A phenylalanine on one of the target's helices is the landmark of this site, with small alanines and several charged side chains nearby. The target is a bacterial RelE/ParE family toxin from a type II toxin-antitoxin system, and the binder is a nanobody. Every structure and outcome here is computed, and no binding has been measured.

Target: MSYTIVYYSEAVQEEIRALPATLLARYFCLTDRMEEYGANLGYPHTEAFGDGLFELRLKGVEGIARVFYCTLVGKRIVMLHGFVKKSPKTPPKERRIAEARMKEIKNANSR

Starting nanobody: DVQLQASGGGSVQAGGSLRLSCVASQNILLLFSMGWYRQVPGSQRERVALINDKIILYAGSVEGRFTISRDNAKNSIYLQMNNLKPEDSAVYYCRAQRVESYWGQGTQVTVSS

Modelled complex:
Amino acid sequence: MSYTIVYYSEAVQEEIRALPATLLARYFCLTDRMEEYGANLGYPHTEAFGDGLFELRLKGVEGIARVFYCTLVGKRIVMLHGFVKKSPKTPPKERRIAEARMKEIKNANSR
Amino acid sequence: DVQLQASGGGSVQAGGSLRLSCVASQNILLLFSMGWYRQVPGSQRERVALINDKIILYAGSVEGRFTISRDNAKNSIYLQMNNLKPEDSAVYYCRAQRVESYWGQGTQVTVSS
């Protein structure tokens, strides 16, 4: 009944692992909830963009980070791209990276 | 493939202590986030503790009573469980997670009142 977190690549896992300690702790706490409840934890923890694309919102003493992820069949959640925010708005580049990776993963897993 | 073997469970009275061990088949502790989860029949698994090279986390229900630790030379993690309560009765699973996750077979902990 639980969902499974997987990563687009080792590089994505390493990006997320490199987050500052408080943000990384938040990541594990929220992804535990995602494994239990699914991809959409709701405001303020996640944002849904449609087409199965989501953003995990991390906030702590070190600042703010975002992790883009998507859903796949078989109760899988794929972590696509993580980054630390340096400005109030997410740079369009970061979303484009996640969208490209989502398209690749969904094409590879079409059935 | 990473294989994990959990052990150290058993029966104790409330207020007692147990120490769980989990041995990995490969030298993985430096790269993986290692954790302990527990599950009662009919419920979902809950994370009890997690350790890696950056953080240690505990569930609120066990904080102050349980301590996770690791011994990289032995490819092992441990869970020291003190002041056990009947609510702690569950099957305890160790987990190694990086890109994917690997799970141990579990070890039963039973705490009688």

Numbering runs sequentially along each chain rather than following an antibody scheme.

## Arg98Asn

Arg98, in the nanobody's CDR3, forms salt bridges with the target's Glu10 and Glu14 and rests against Gln13. Applied to the starting design, Arg98Asn is predicted to be detrimental to binding. Asparagine only grazes target Tyr7 and Gln13, probably lacking both the reach and the charge to engage the glutamates.

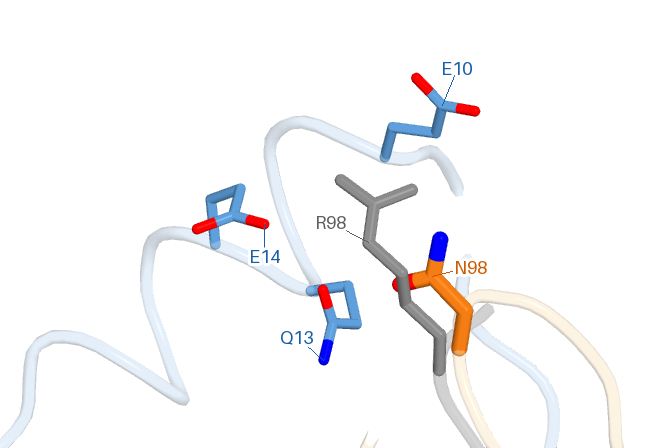
Arg98Asn beside target Glu10, Gln13 and Glu14, with the old side chain gray, the new one orange and target residues blue. Each close-up shows one of several predicted models, with close polar atoms joined by dashes; the description keeps to bonds found in a majority of the models.

## Leu50Val

Leu50, in CDR2, lies against the target's Phe28. With Leu50Val, the modelled association is strongly disfavored relative to the current lead, still the starting design. No reliable pose emerges, so I can only guess that valine's shorter, branched shape suits this spot poorly.

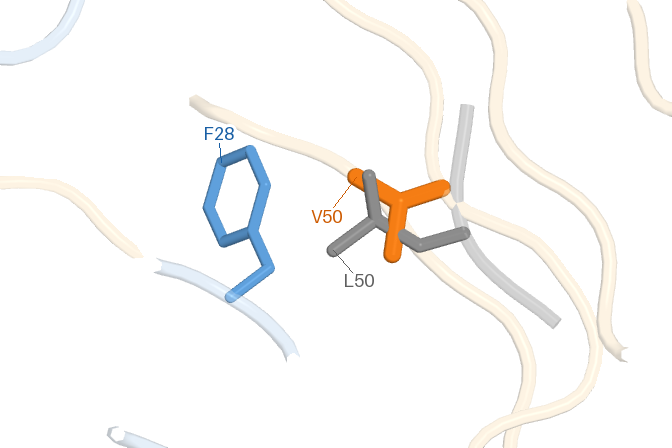
Leu50Val beside target Phe28.

## Val99Pro

CDR3's Val99 contacts target Glu10 and Gln13. With Val99Pro in place, predicted binding is much weaker. Proline meets target Tyr7, Gln13, Ile16 and Phe28, but the pose shifts and the nanobody's Leu31 loses its backbone hydrogen bond to Arg17. Proline's constrained backbone may force the loop into a poorer arrangement.

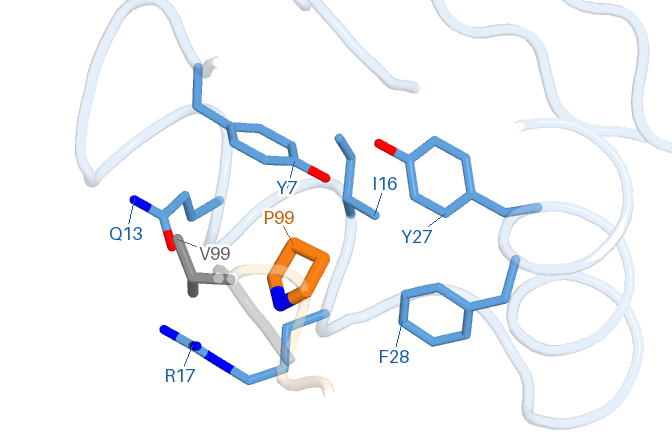
Val99Pro near target Tyr7, Gln13, Ile16 and Phe28, with the old binder laid onto the new pose.

## Leu57Ala

Leu57 of CDR2 sits on target Ala25. Leu57Ala is predicted to be very detrimental. The complex has no dependable pose, perhaps because two alanines are too small to maintain this hydrophobic contact.

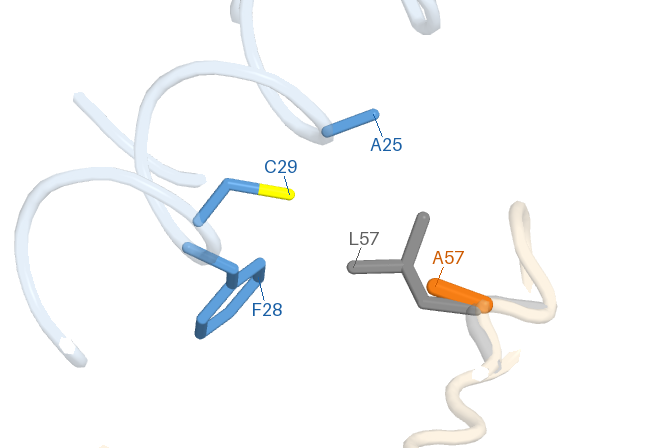
Leu57Ala near target Ala25, Phe28 and Cys29, with the variant laid onto the earlier design's pose.

## Phe32Trp

Phe32, in CDR1, just brushes target Arg17. For the Phe32Trp variant, the computed association is strongly favored, and it becomes the current lead.

Tryptophan hydrogen-bonds to target Tyr7 and nestles among Tyr7, Gln13, Ile16, Arg17, Leu24 and Phe28. The nanobody's Val99 also gains a backbone-to-backbone hydrogen bond with Tyr7, although Leu31 loses its bond to Arg17. The gain probably comes from engaging a largely hydrophobic patch that phenylalanine left unused.

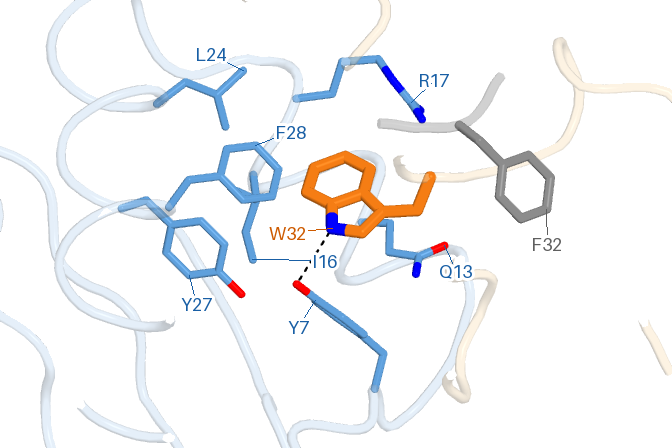
Phe32Trp among target Tyr7, Gln13, Ile16, Arg17, Leu24 and Phe28.

## Asp53Glu

Asp53, in CDR2, makes a salt bridge with target Arg17. With Asp53Glu, expected binding is far weaker than for the current lead, and no credible pose is found. The charge is unchanged, so the extra length may be the problem, though there are no contacts to confirm it.

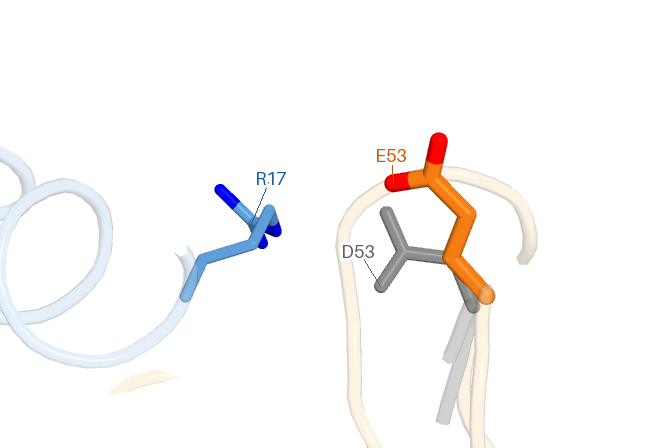
Asp53Glu beside target Arg17, with the variant laid onto the earlier design's pose.

## Trp32Leu

The newly installed Trp32 hydrogen-bonds to target Tyr7 and covers the patch between it and Phe28. Trp32Leu is predicted to be beneficial, and this variant takes over as the current lead.

Leucine keeps contact with target Tyr7, Gln13, Arg17 and Phe28. The backbone of nanobody Leu30 now hydrogen-bonds to Gln13 and Arg17, and that of Leu31 to Arg17. A smaller hydrophobic side chain may fill the patch while letting CDR1 settle closer. The Asp53 salt bridge disappears, so it seems dispensable here.

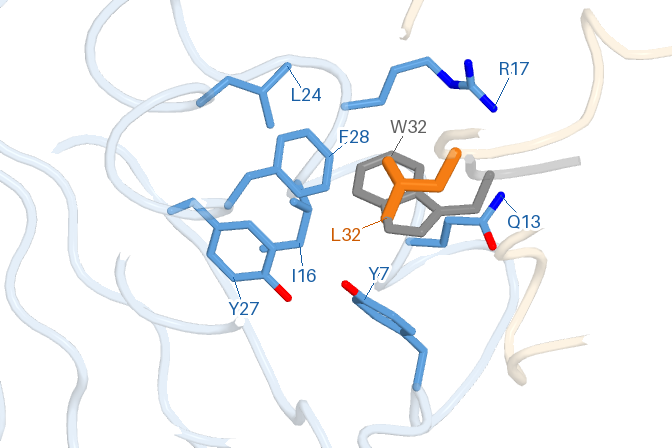
Trp32Leu among target Tyr7, Gln13, Arg17 and Phe28.

## Ile55Arg

Ile55, in CDR2, covers target Ala21, Ala25 and Phe28. For the nanobody carrying Ile55Arg, the modelled association is heavily disfavored, with no trustworthy pose. A long, charged side chain is probably hard to accommodate on this nonpolar helix face.

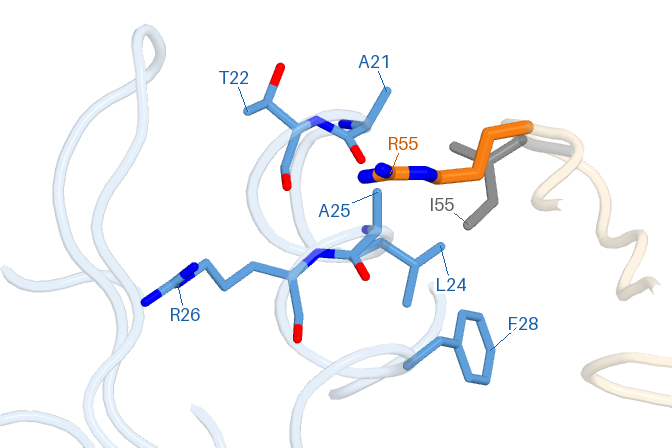
Ile55Arg near target Ala21, Ala25 and Phe28, with the variant laid onto the earlier design's pose.

## Ile55Val

Ile55Val shortens the same side chain over target Ala21, Ala25 and Phe28. Predicted binding is about the same as for the current lead, which keeps its isoleucine. Valine retains those contacts and also touches Leu24, suggesting that either branched hydrophobic residue will do.

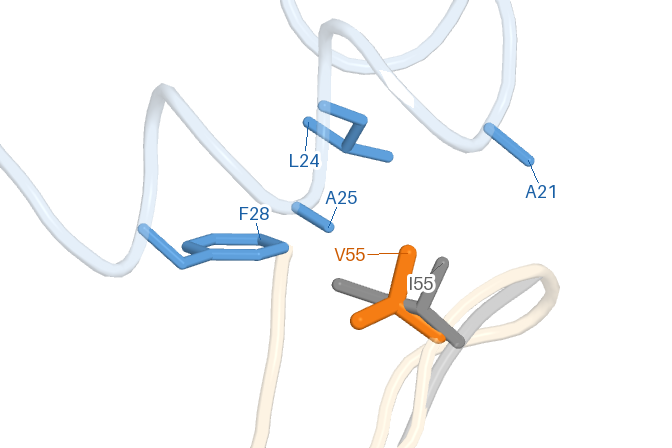
Ile55Val against target Ala21, Leu24, Ala25 and Phe28.

## Leu30Gln

CDR1's Leu30 uses its backbone to hydrogen-bond with target Gln13 and Arg17. Leu30Gln is predicted to be neutral and is not carried forward. Only the Arg17 bond survives, but a position that works through its backbone plausibly depends little on its side chain.

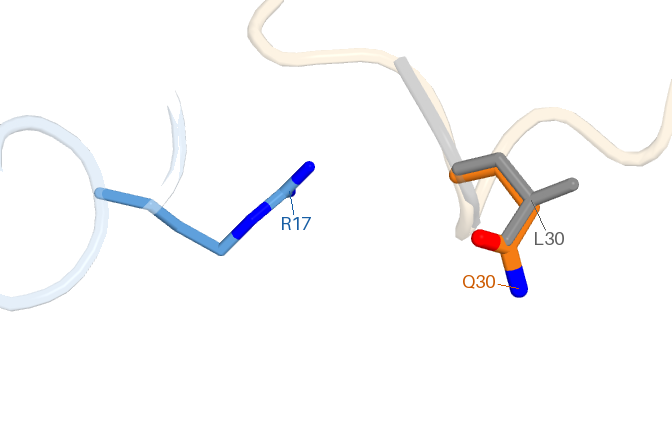
Leu30Gln beside target Arg17.

## Val99Tyr

In the current lead, Val99 pairs with the backbone of target Tyr7, makes a backbone hydrogen bond to Gln13 and touches Glu10. With Val99Tyr, the computed association is disfavored.

Tyrosine keeps the Tyr7 pairing, contacts Ser9 and hydrogen-bonds to Glu10. However, the Gln13 bond goes, as does the salt bridge from nanobody Arg98 to Glu10. The large ring may be disturbing its neighbor's hold on that glutamate.

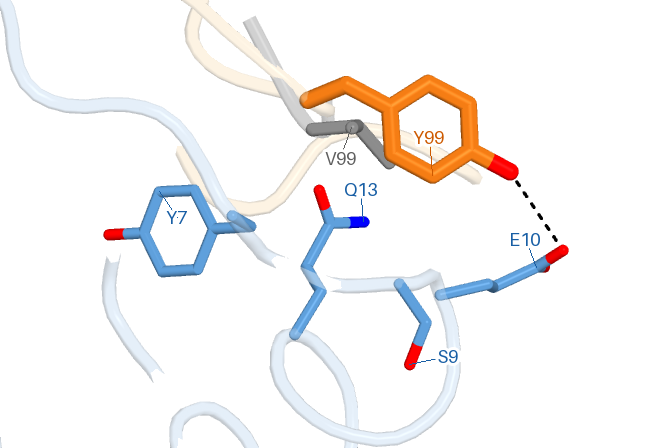
Val99Tyr near target Tyr7, Ser9, Glu10 and Gln13.

## Ser101Asp

Ser101, in CDR3, makes only glancing contact with target Ile5. With Ser101Asp in place, predicted binding is weaker. The new carboxylate lies close to target Glu35, so repulsion between like charges is the likely cause.

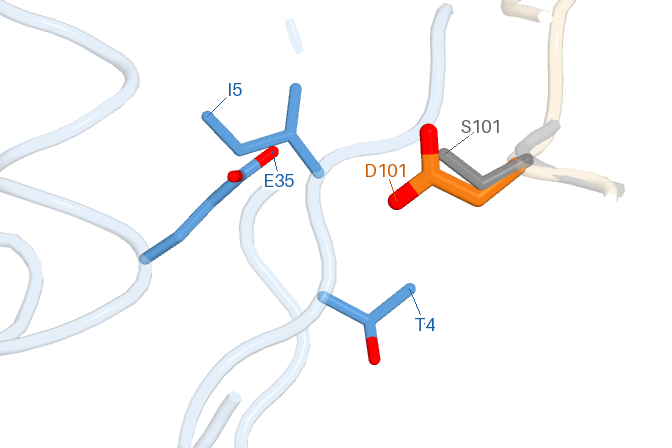
Ser101Asp near target Ile5 and Glu35.

## Leu50His

Leu50 still leans on target Phe28 in the current lead. Leu50His is predicted to be detrimental. Histidine also touches Phe28, but framework Arg47 loses its hydrogen bond to that residue's backbone. New bonds from the nanobody's Tyr37 and Arg47 to target Asp32 do not compensate. A flat, polar ring may match Phe28 less well than leucine does.

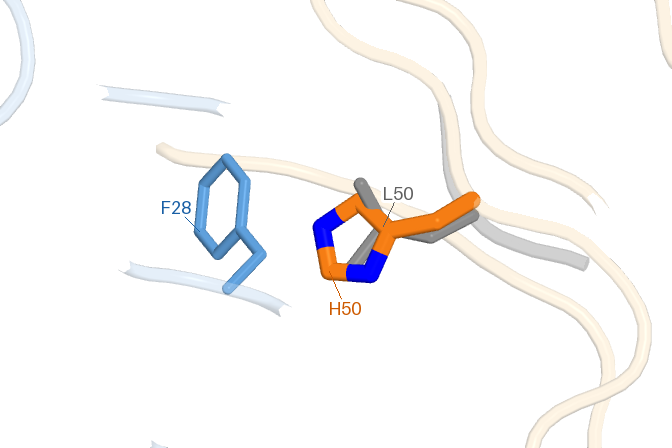
Leu50His against target Phe28.

## Glu100Gln

CDR3's Glu100 rests on target Val6. For the Glu100Gln variant, the modelled association is on par with the current lead, which stays unchanged. Glutamine makes the same contact, so the charge seems to contribute little.

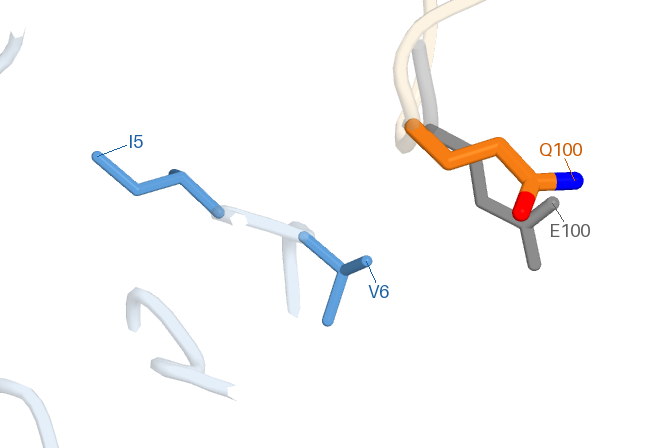
Glu100Gln beside target Ile5 and Val6.

## Val99Ser

Val99Ser puts a small polar residue where valine contacts target Tyr7, Glu10 and Gln13. Expected binding is weaker than for the current lead. Serine holds only the Tyr7 backbone pairing, and the nanobody's Leu30 and Leu32 also lose touch with Gln13. Valine's compact bulk may help seat both loops.

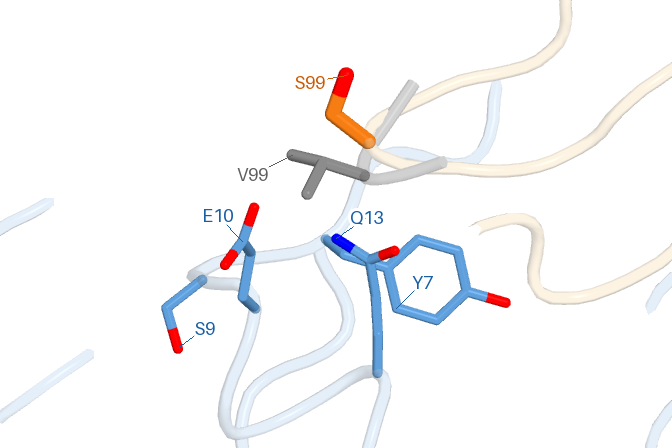
Val99Ser near target Tyr7, Ser9, Glu10 and Gln13.

## Leu50Ala

Leu50Ala removes most of the side chain that meets target Phe28. This substitution is predicted to be detrimental. Alanine makes no consistent target contact, and framework Tyr37 and Trp103 come away from target Met1.

Leucine seems to offer the best mix of reach, shape and hydrophobicity among the residues tried. The contacts don't explain why valine fares worse than alanine, and the two are compared with different leads.

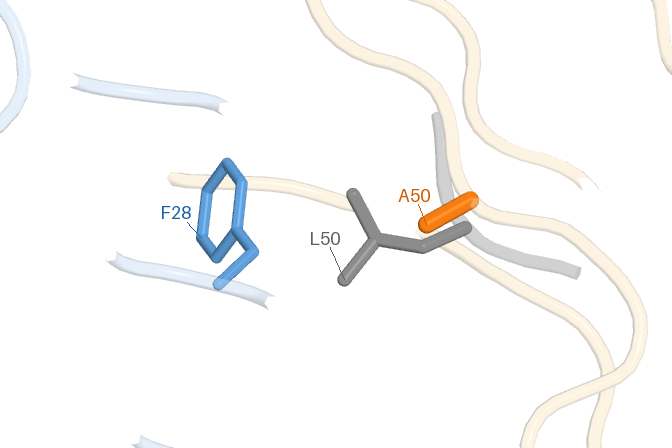
Leu50Ala beside target Phe28.

## The resulting design

The best design differs from the start only by Phe32Leu, reached by way of tryptophan. Its interface is confidently modelled, and its predicted binding is far stronger than the starting nanobody's.

Final nanobody: DVQLQASGGGSVQAGGSLRLSCVASQNILLLLSMGWYRQVPGSQRERVALINDKIILYAGSVEGRFTISRDNAKNSIYLQMNNLKPEDSAVYYCRAQRVESYWGQGTQVTVSS

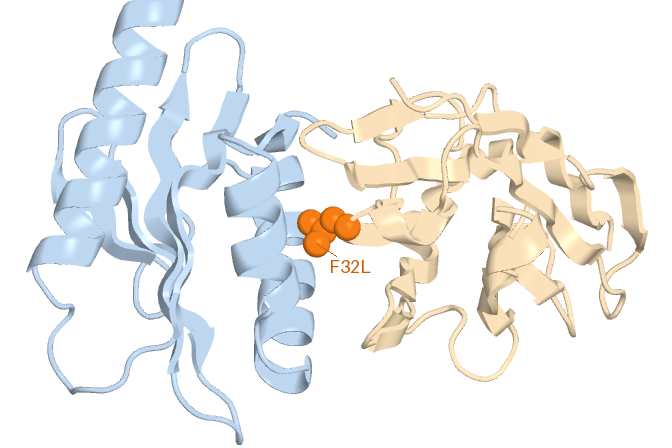
The whole final complex, with the target pale blue, the binder pale orange and the side chain that differs from the start as orange spheres.

## What this target wants

The predictions favor hydrophobic cover on and around target Phe28. On the nanobody, that means leucine at 32 and 50, isoleucine or valine at 55, and leucine rather than alanine at 57. At position 32, tryptophan also improves on phenylalanine, but leucine does best despite touching less of the target.

Around that core, the models favor backbone hydrogen bonds from CDR1 to target Gln13 and Arg17, and from Val99 to target Tyr7. Valine outperforms proline, tyrosine and serine at 99. The target's acidic residues suit positive partners, with nanobody Arg98 meeting Glu10 and Arg95 meeting Glu35, though only Arg98 is probed here. Positions 30 and 100 each tolerate glutamine.

The predictions argue against arginine at 55, a negative charge at 101 near target Glu35, lengthening Asp53 to glutamate, and shrinking the leucines at 50 or 57.